Student: How does an antibody grip a patch where tyrosine and proline rings lie beside charged side chains? That is the problem at this site on a DUF29 family protein from Microcystis.

The target is: MQSRKLSFLIQLLSHLLLYAYWNHPYYLPHWTDEIDNFRLELSLLFRSQVIYNHALERFGYCYQKALGKASRKSGLTLPVDCPWTIEKILDEDSLPG

The starting Fv is: VH: QVQLVQSGAEVKKPGASVKVSCKASGYTSTKYLINWMRQAPGQGLEWMGWIDSVKDQRTYADKFQGRVTFTLDTSISTAYMELSRLRSDDTAVYYCARPVYIPEDDYAVFAIWGQGTLVTVSS VL: DVVMTQSPLSLPVTLGQPASISCRSSQSLVDAIGNNPLHWYLQKPGQSPQLLIYLASKRFSGVPDRFSGSGSGTDFTLKISRVEAEDVGVYYCMQLSTTRVTFGQGTKLEIK

Backbone model:
């Protein structure tokens, strides 16, 4: 459960980076579906304040891992600091770019 | 599992327009990308461009810029290609195609093609 | 745009014999993670193109193992170890290293 939430958060951030900055048309449908799925999983996990607070503490770590994954896949230079808050990335009605 | 079914053959006069439809059926996301290609008789495949339903973006090959328009009707899972100011050298079979995501390779491949639509332009 | 050049353009082959088709790109196709977005299609007479090989060397689902692809950068090869009657058609390489697609001219494989 604890390691699973960090994995979902890392994958969500990675997909948001790719969606926003690489904008690759062949991947966009897949990334959008995955973003929706990770947001749903995280919303269920974050009903626990303990789990949410831990994710908040680890947010910087999760972003650095996501940055590495997205940079390797796209070959792009991506923002060093996360351009979004945890509230923004979990907002089901929000997609960047 | 997913299929692309295109509209039927068309015969047009020079100067007219044609609109070819490409409908997705089967289990599919409401998010998709459609590539358009054509193939003149006895010739090779030629890319015309793509349109996506995610960001409503379009790219047209330079040769067709200004004459081709891609649109989508997501409510019926259908893409359209309209080519205007037709000439006899626009006679071709027109194809739509879409990618399939392969999780093992984290890669999208251009694997699903419609059956083709013959457009004949003659005076 | 990336220019794709196939050779030969016409390939008569005896049933049961091997066949080889070359595709060369005007620039390297290697992407940031080391893949080669070079794909091979077969268009059988009267049919839509069908995918055979993706990422230069990977066989698409349902494609017989007599088909294989190889190459990297600018030089790519499709091989058929034993040609069968159903392999007749036009073979295309296609690059996807950018969002703008280009095809080779096609190689027509015929049984002699």
């Amino acid at each position: 459960m604890q390691s699973r939430k960090l994995s979902f958060l890392i994958q969500l951030l990675s997909h948001l980076l790719l969606y926003a900055y690489w904008n690759h048309p062949y991947y966009l449908p897949h990334w959008t579906d995955e973003i929706d799925n990770f947001r749903l999983e995280l919303s269920l996990l974050f009903r626990s304040q303990v789990i949410y607070n831990h994710a908040l503490e680890r947010f910087g770590y999760c972003y650095q891992k996501a940055l590495g994954k997205a940079s390797r896949k796209s070959g792009l230079t991506l923002p060093v600091d996360c351009p979004w808050t945890i509230e923004k990335i979990l907002d089901e009605d929000s997609l960047p770019g | 599992q997913v299929q692309l079914v295109q509209s039927g053959a068309e015969v047009k006069k020079p100067g007219a327009s044609v609109k070819v439809s490409c409908k997705a059926s089967g289990y599919t996301s409401t998010k998709y990308l459609i590539n358009w290609m054509r193939q003149a008789p006895g010739q090779g495949l030629e890319w015309m461009g793509w349109i996506d339903s995610v960001k409503d973006q379009r790219t047209y090959a330079d040769k067709f810029q200004g004459r081709v328009t891609f649109t989508l009707d997501t409510s019926i899972s259908t893409a359209y290609m309209e080519l205007s100011r037709l000439r006899s050298d626009d006679t071709a079979v027109y194809y739509c195609a879409r990618p399939v995501y392969i999780p093992e390779d984290d890669y999208a491949v251009f694997a699903i093609w419609g059956q083709g639509t013959l457009v004949t332009v003659s005076s | 745009d990336v220019v794709m050049t196939q050779s030969p353009l016409s390939l008569p082959v005896t049933l049961g014999q091997p066949a080889s088709i070359s595709c060369r790109s005007s620039q390297s196709l290697v992407d940031a993670i080391g893949n080669n977005p070079l794909h091979w299609y077969l268009q059988k007479p009267g049919q839509s193109p069908q995918l055979l090989i993706y990422l230069a060397s990977k066989r698409f689902s349902g494609v017989p193992d007599r088909f294989s692809g190889s190459g990297s950068g600018t030089d790519f090869t499709l091989k058929i170890s034993r040609v069968e009657a159903e392999d007749v058609g036009v073979y295309y390489c296609m690059q996807l290293s950018t969002t703008r697609v280009t095809f080779g001219q096609g190689t027509k494989l015929e049984i002699k």

Tutor: It has to cover the rings while leaving polar groups with partners or water. All structures and outcomes here are predicted rather than measured. Numbering is sequential along each chain, and each step modifies the best design so far, the parent.

Student: Light Ala32 grazes target Ser74 and Gly75. What does Ala32 to Val do?

Tutor: Predicted affinity falls sharply, and no reliable pose emerges. There may be too little room for a branched side chain.

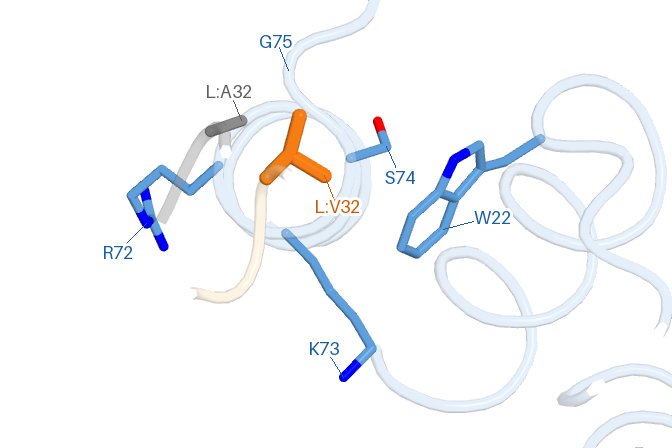
Light Ala32 to Val near target Ser74 and Gly75, with the old side chain gray, the new one orange and the target blue. Dashes in these pictures mark polar contacts in a single prediction; only those that persist from model to model count as bonds in the text.

Student: And heavy Phe110 to Ile? The phenylalanine has no consistent target contact.

Tutor: That swap is expected to help greatly, and the variant becomes the parent. Ile110 rests against target Tyr26, and heavy Ala108 gains a backbone hydrogen bond to target Tyr27. The smaller side chain probably lets CDR-H3 settle against both tyrosines.

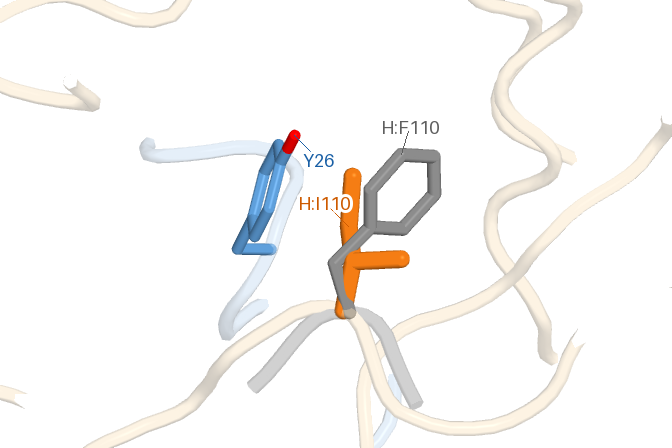
Heavy Phe110 to Ile beside target Tyr26.

Student: What about heavy Lys55 to Val with heavy Tyr101 to Val?

Tutor: Lys55 lies against target Tyr19, Asn23 and Leu28, hydrogen bonding to Asn23 and the Tyr19 backbone. Tyr101 touches target Tyr27 and His30, hydrogen bonding to the histidine. Predicted binding is far weaker, with no dependable pose. Valine side chains cannot make those bonds, though this step cannot say which loss matters.

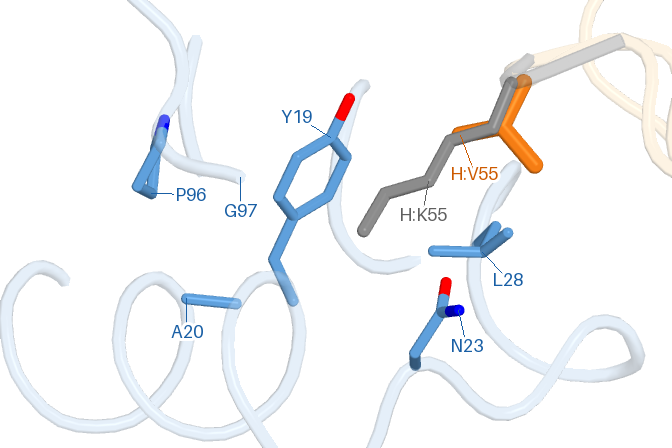
Heavy Lys55 to Val, overlaid on the parent's pose, near target Tyr19, Asn23 and Leu28.

Student: Heavy Leu33 meets target Pro25 and Tyr26, while heavy Ala108 meets Tyr26 and Tyr27. How do Leu33 to Ala and Ala108 to Met fare together?

Tutor: They are predicted to be harmful. Both positions keep their partners, and heavy Tyr32 and Asn35 gain packing, but heavy Tyr101 leaves target Tyr27. Alanine may underfill its space, or methionine may crowd the loop.

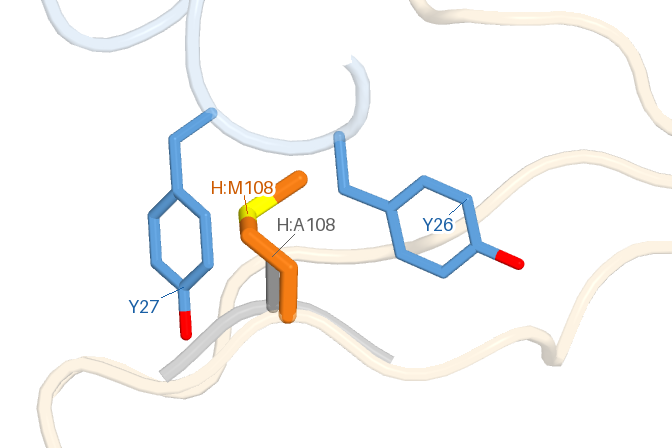
Heavy Ala108 to Met beside target Tyr26 and Tyr27.

Student: Heavy Tyr32 brushes target Pro29. What follows from Tyr32 to Arg?

Tutor: Predicted affinity falls steeply, and the pose becomes uncertain. So faint a contact hardly explains that; perhaps the ring supports CDR-H1 itself.

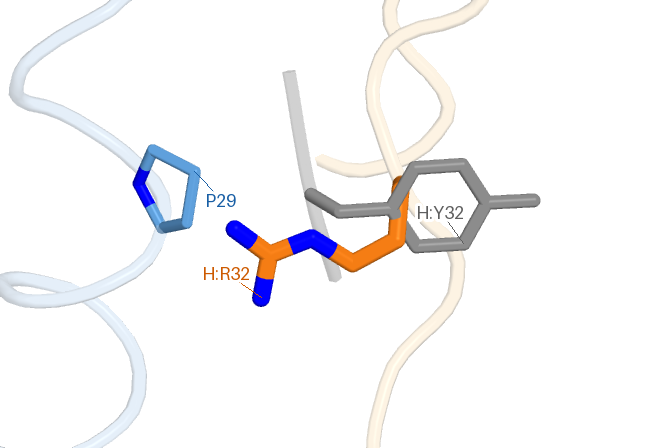
Heavy Tyr32 to Arg near target Pro29.

Student: And heavy Trp50 to Arg, where the indole lies against target Pro25?

Tutor: It is expected to hurt badly. Arginine touches target Tyr26 instead, and heavy Ala108 loses its bond to target Tyr27. Proline rings sit well on aromatic faces, which a flexible, charged chain probably replaces poorly.

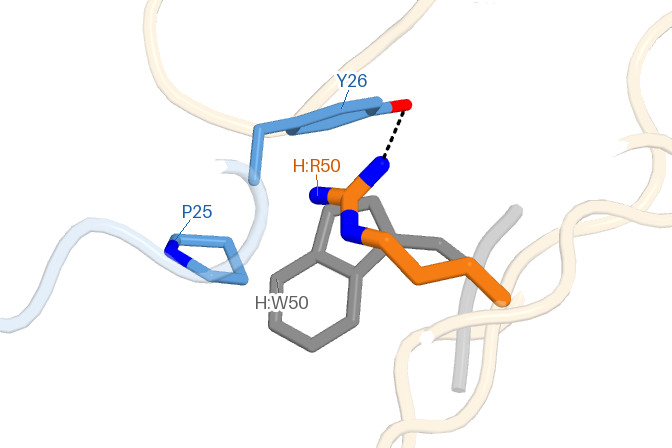
Heavy Trp50 to Arg beside target Pro25 and Tyr26.

Student: Heavy Asp52 just reaches target Leu28. What about Asp52 to Lys?

Tutor: Predicted binding is much weaker, without a trustworthy pose. The contacts leave this unexplained, though reversing a charge near heavy Lys55 might disturb CDR-H2.

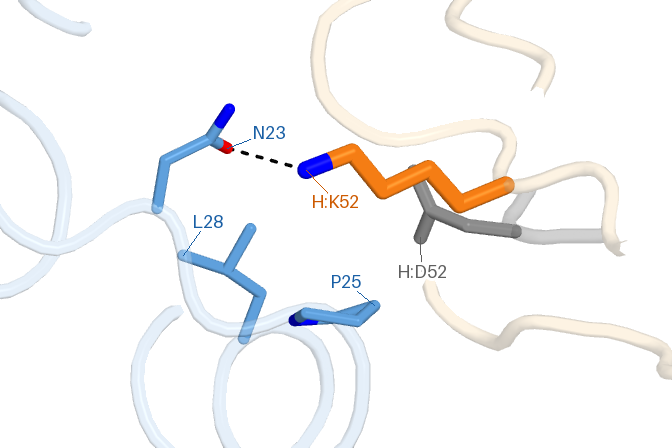
Heavy Asp52 to Lys near target Asn23, Pro25 and Leu28.

Student: Light Ile33 touches target Lys73, and light Leu96 touches target Tyr26. What of Ile33 to Val plus Leu96 to Ile?

Tutor: The pair is predicted to be harmless but no gain, so the parent stays. Both contacts survive, although heavy Ala108 loses its backbone bond. Similar aliphatic groups seem to serve about equally here.

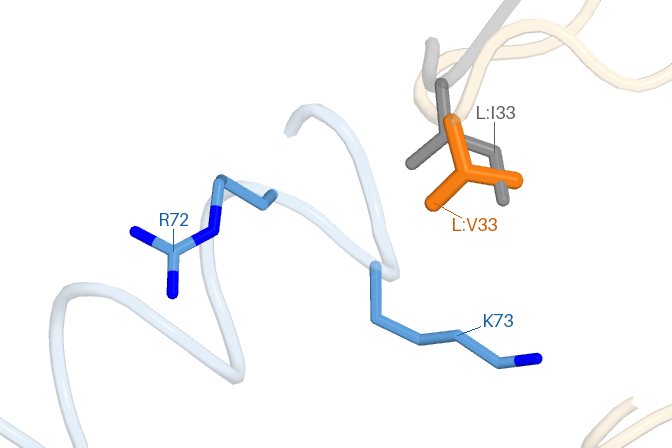
Light Ile33 to Val beside target Arg72 and Lys73.

Student: How about heavy Tyr32 to Ile with light Ala32 to Pro? The tyrosine skims target Pro29, and the alanine Ser74 and Gly75.

Tutor: Predicted affinity falls. The same faint contacts remain, so they offer no explanation. Either swap might alter the shape of its loop.

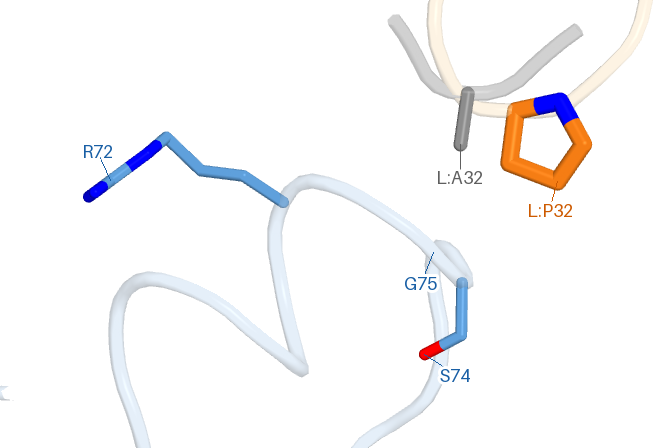
Light Ala32 to Pro near target Arg72, Ser74 and Gly75.

Student: What does light Ile33 to Glu do, given that the isoleucine leans on target Lys73?

Tutor: Predicted affinity rises, making this the parent. Glutamate keeps the packing and adds a salt bridge to Lys73. Its methylenes can lie along the lysine while its carboxylate meets the charged tip, which likely accounts for the gain.

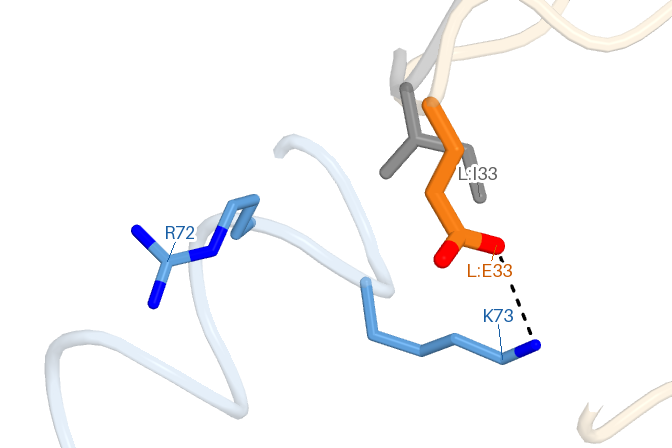
Light Ile33 to Glu beside target Arg72 and Lys73.

Student: And heavy Tyr32 to Leu, at that glancing contact with target Pro29?

Tutor: It is expected to hurt. Leucine makes no lasting target contact. Taken with the arginine and isoleucine variants, this suggests that tyrosine supplies a shape or support that hydrophobicity alone does not.

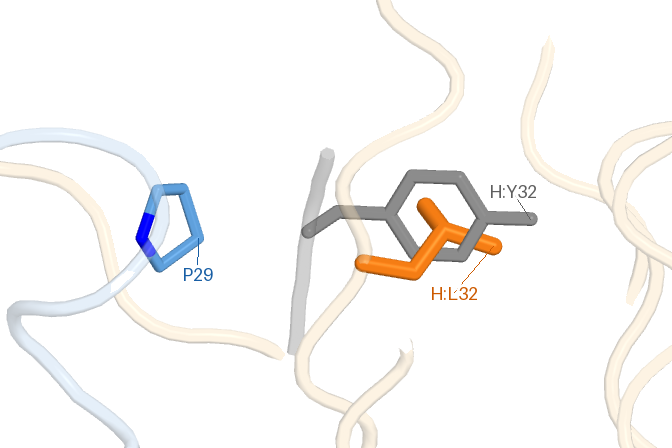
Heavy Tyr32 to Leu near target Pro29.

Student: What happens with heavy Val54 to Tyr and light Ala32 to Tyr?

Tutor: Val54 nestles among target Tyr19, Leu28 and Pro29, while Ala32 now skirts target Arg72 through Gly75. The pair is predicted to be very harmful. Heavy Tyr54 loses Tyr19 and heavy Lys31 loses Pro29, although light Tyr32 presses on Gly75 and heavy Asn35 on target Tyr26. Either new ring could be too bulky.

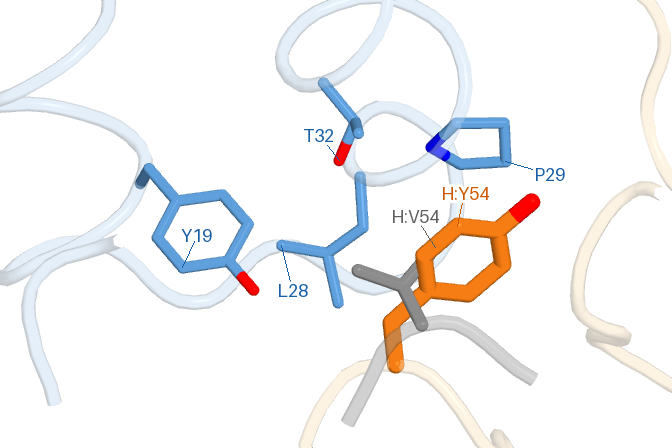
Heavy Val54 to Tyr near target Tyr19, Leu28 and Pro29.

Student: And heavy Leu33 to Met with light Ser97 to Ile? The leucine covers target Pro25 and Tyr26, and the serine has no regular target partner.

Tutor: Predicted binding is stronger, and both swaps enter the parent. Met33 keeps both contacts, Ile97 still has no steady one, and light Thr99 gains target Tyr26. Flexible methionine may fit the rings better, or isoleucine may reposition CDR-L3; neither can be credited alone.

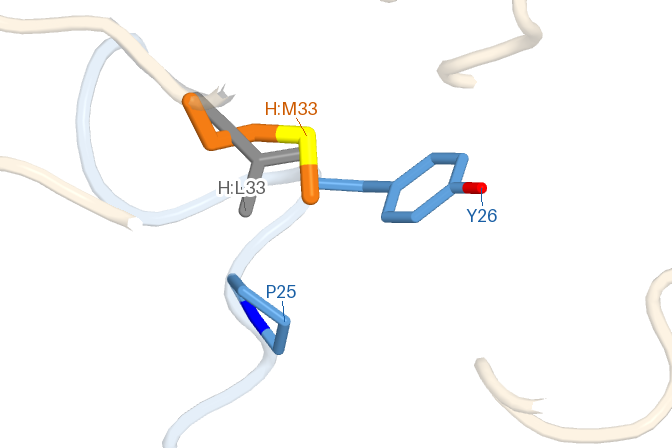
Heavy Leu33 to Met beside target Pro25 and Tyr26.

Student: What does heavy Tyr101 to Val do by itself? The tyrosine contacts target Tyr27 and His30, with a hydrogen bond to the latter.

Tutor: It is predicted to be harmless, without improving on the parent, which keeps tyrosine. Valine retains only the packing against His30, so the bond appears dispensable. That points to losing heavy Lys55 as the likelier problem in the earlier pair, although the parent differs.

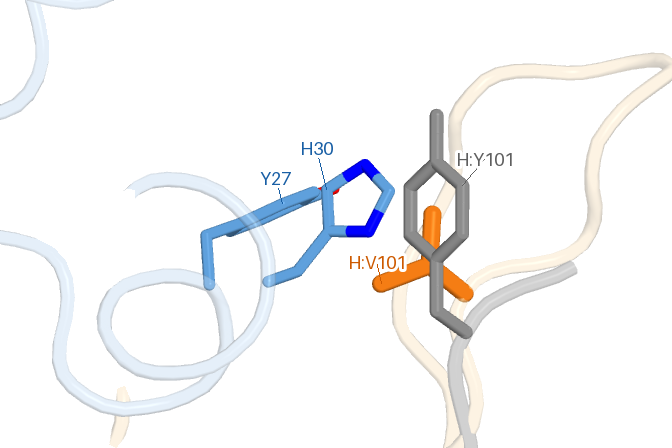
Heavy Tyr101 to Val beside target Tyr27 and His30.

Student: Light Val101 makes marginal contact with target Tyr26. What about Val101 to Tyr?

Tutor: Predicted binding is weaker. The new ring sits against Tyr26, but light Thr99 loses its contact there. The added bulk may displace a neighbor that already fits.

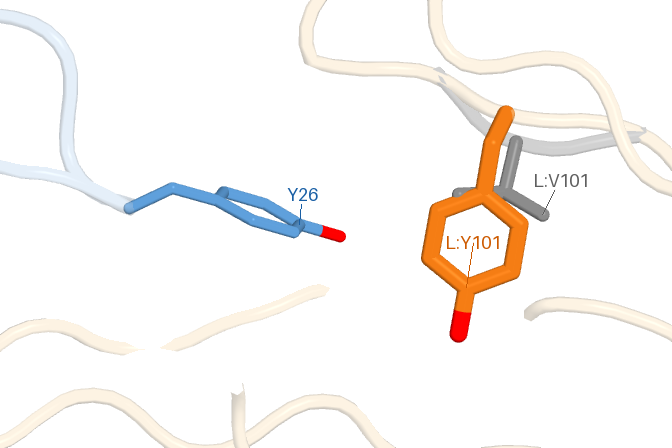
Light Val101 to Tyr beside target Tyr26.

Student: Which design ranks highest overall?

Tutor: The one carrying heavy Leu33 to Met and Phe110 to Ile, with light Ile33 to Glu and Ser97 to Ile. Its predicted binding is far stronger than the starting design's, and its interface is modelled with confidence.

Its sequence is: VH: QVQLVQSGAEVKKPGASVKVSCKASGYTSTKYMINWMRQAPGQGLEWMGWIDSVKDQRTYADKFQGRVTFTLDTSISTAYMELSRLRSDDTAVYYCARPVYIPEDDYAVIAIWGQGTLVTVSS VL: DVVMTQSPLSLPVTLGQPASISCRSSQSLVDAEGNNPLHWYLQKPGQSPQLLIYLASKRFSGVPDRFSGSGSGTDFTLKISRVEAEDVGVYYCMQLITTRVTFGQGTKLEIK

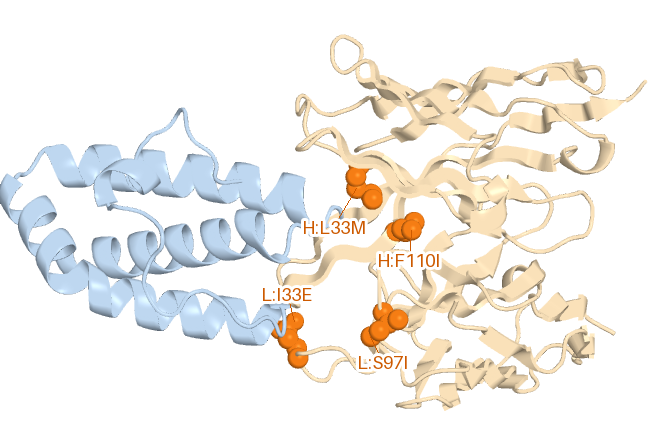
The whole final complex, with the target pale blue, the binder pale orange and side chains that differ from the start as orange spheres.

Student: So what does this target want from a binder?

Tutor: The predictions favor a close, largely hydrophobic fit around target Pro25 and Tyr26. That means aromatic heavy Trp50 on the proline and medium-sized side chains at heavy Met33, heavy Ile110 and light Leu96, joined by light Thr99 and small heavy Ala108. Heavy Asn35 gives Tyr26 a hydrogen bond, and compact heavy Val54 covers target Tyr19, Leu28 and Pro29.

Around that core, they favor matched polar groups. Heavy Lys55 and Gln57 hydrogen bond to target Asn23, acidic light Glu33 and heavy Asp106 pair with target Lys73, and heavy Lys31 pairs with target Asp33 and Asp36. Several of these roles rest on the modelled structure alone.

They disfavor positive charge at heavy 32, 50 and 52, extra bulk at light 32 and 101, and phenylalanine at heavy 110. They also favor keeping heavy Tyr32, heavy Asp52 and light Ala32, even though each hardly meets the target.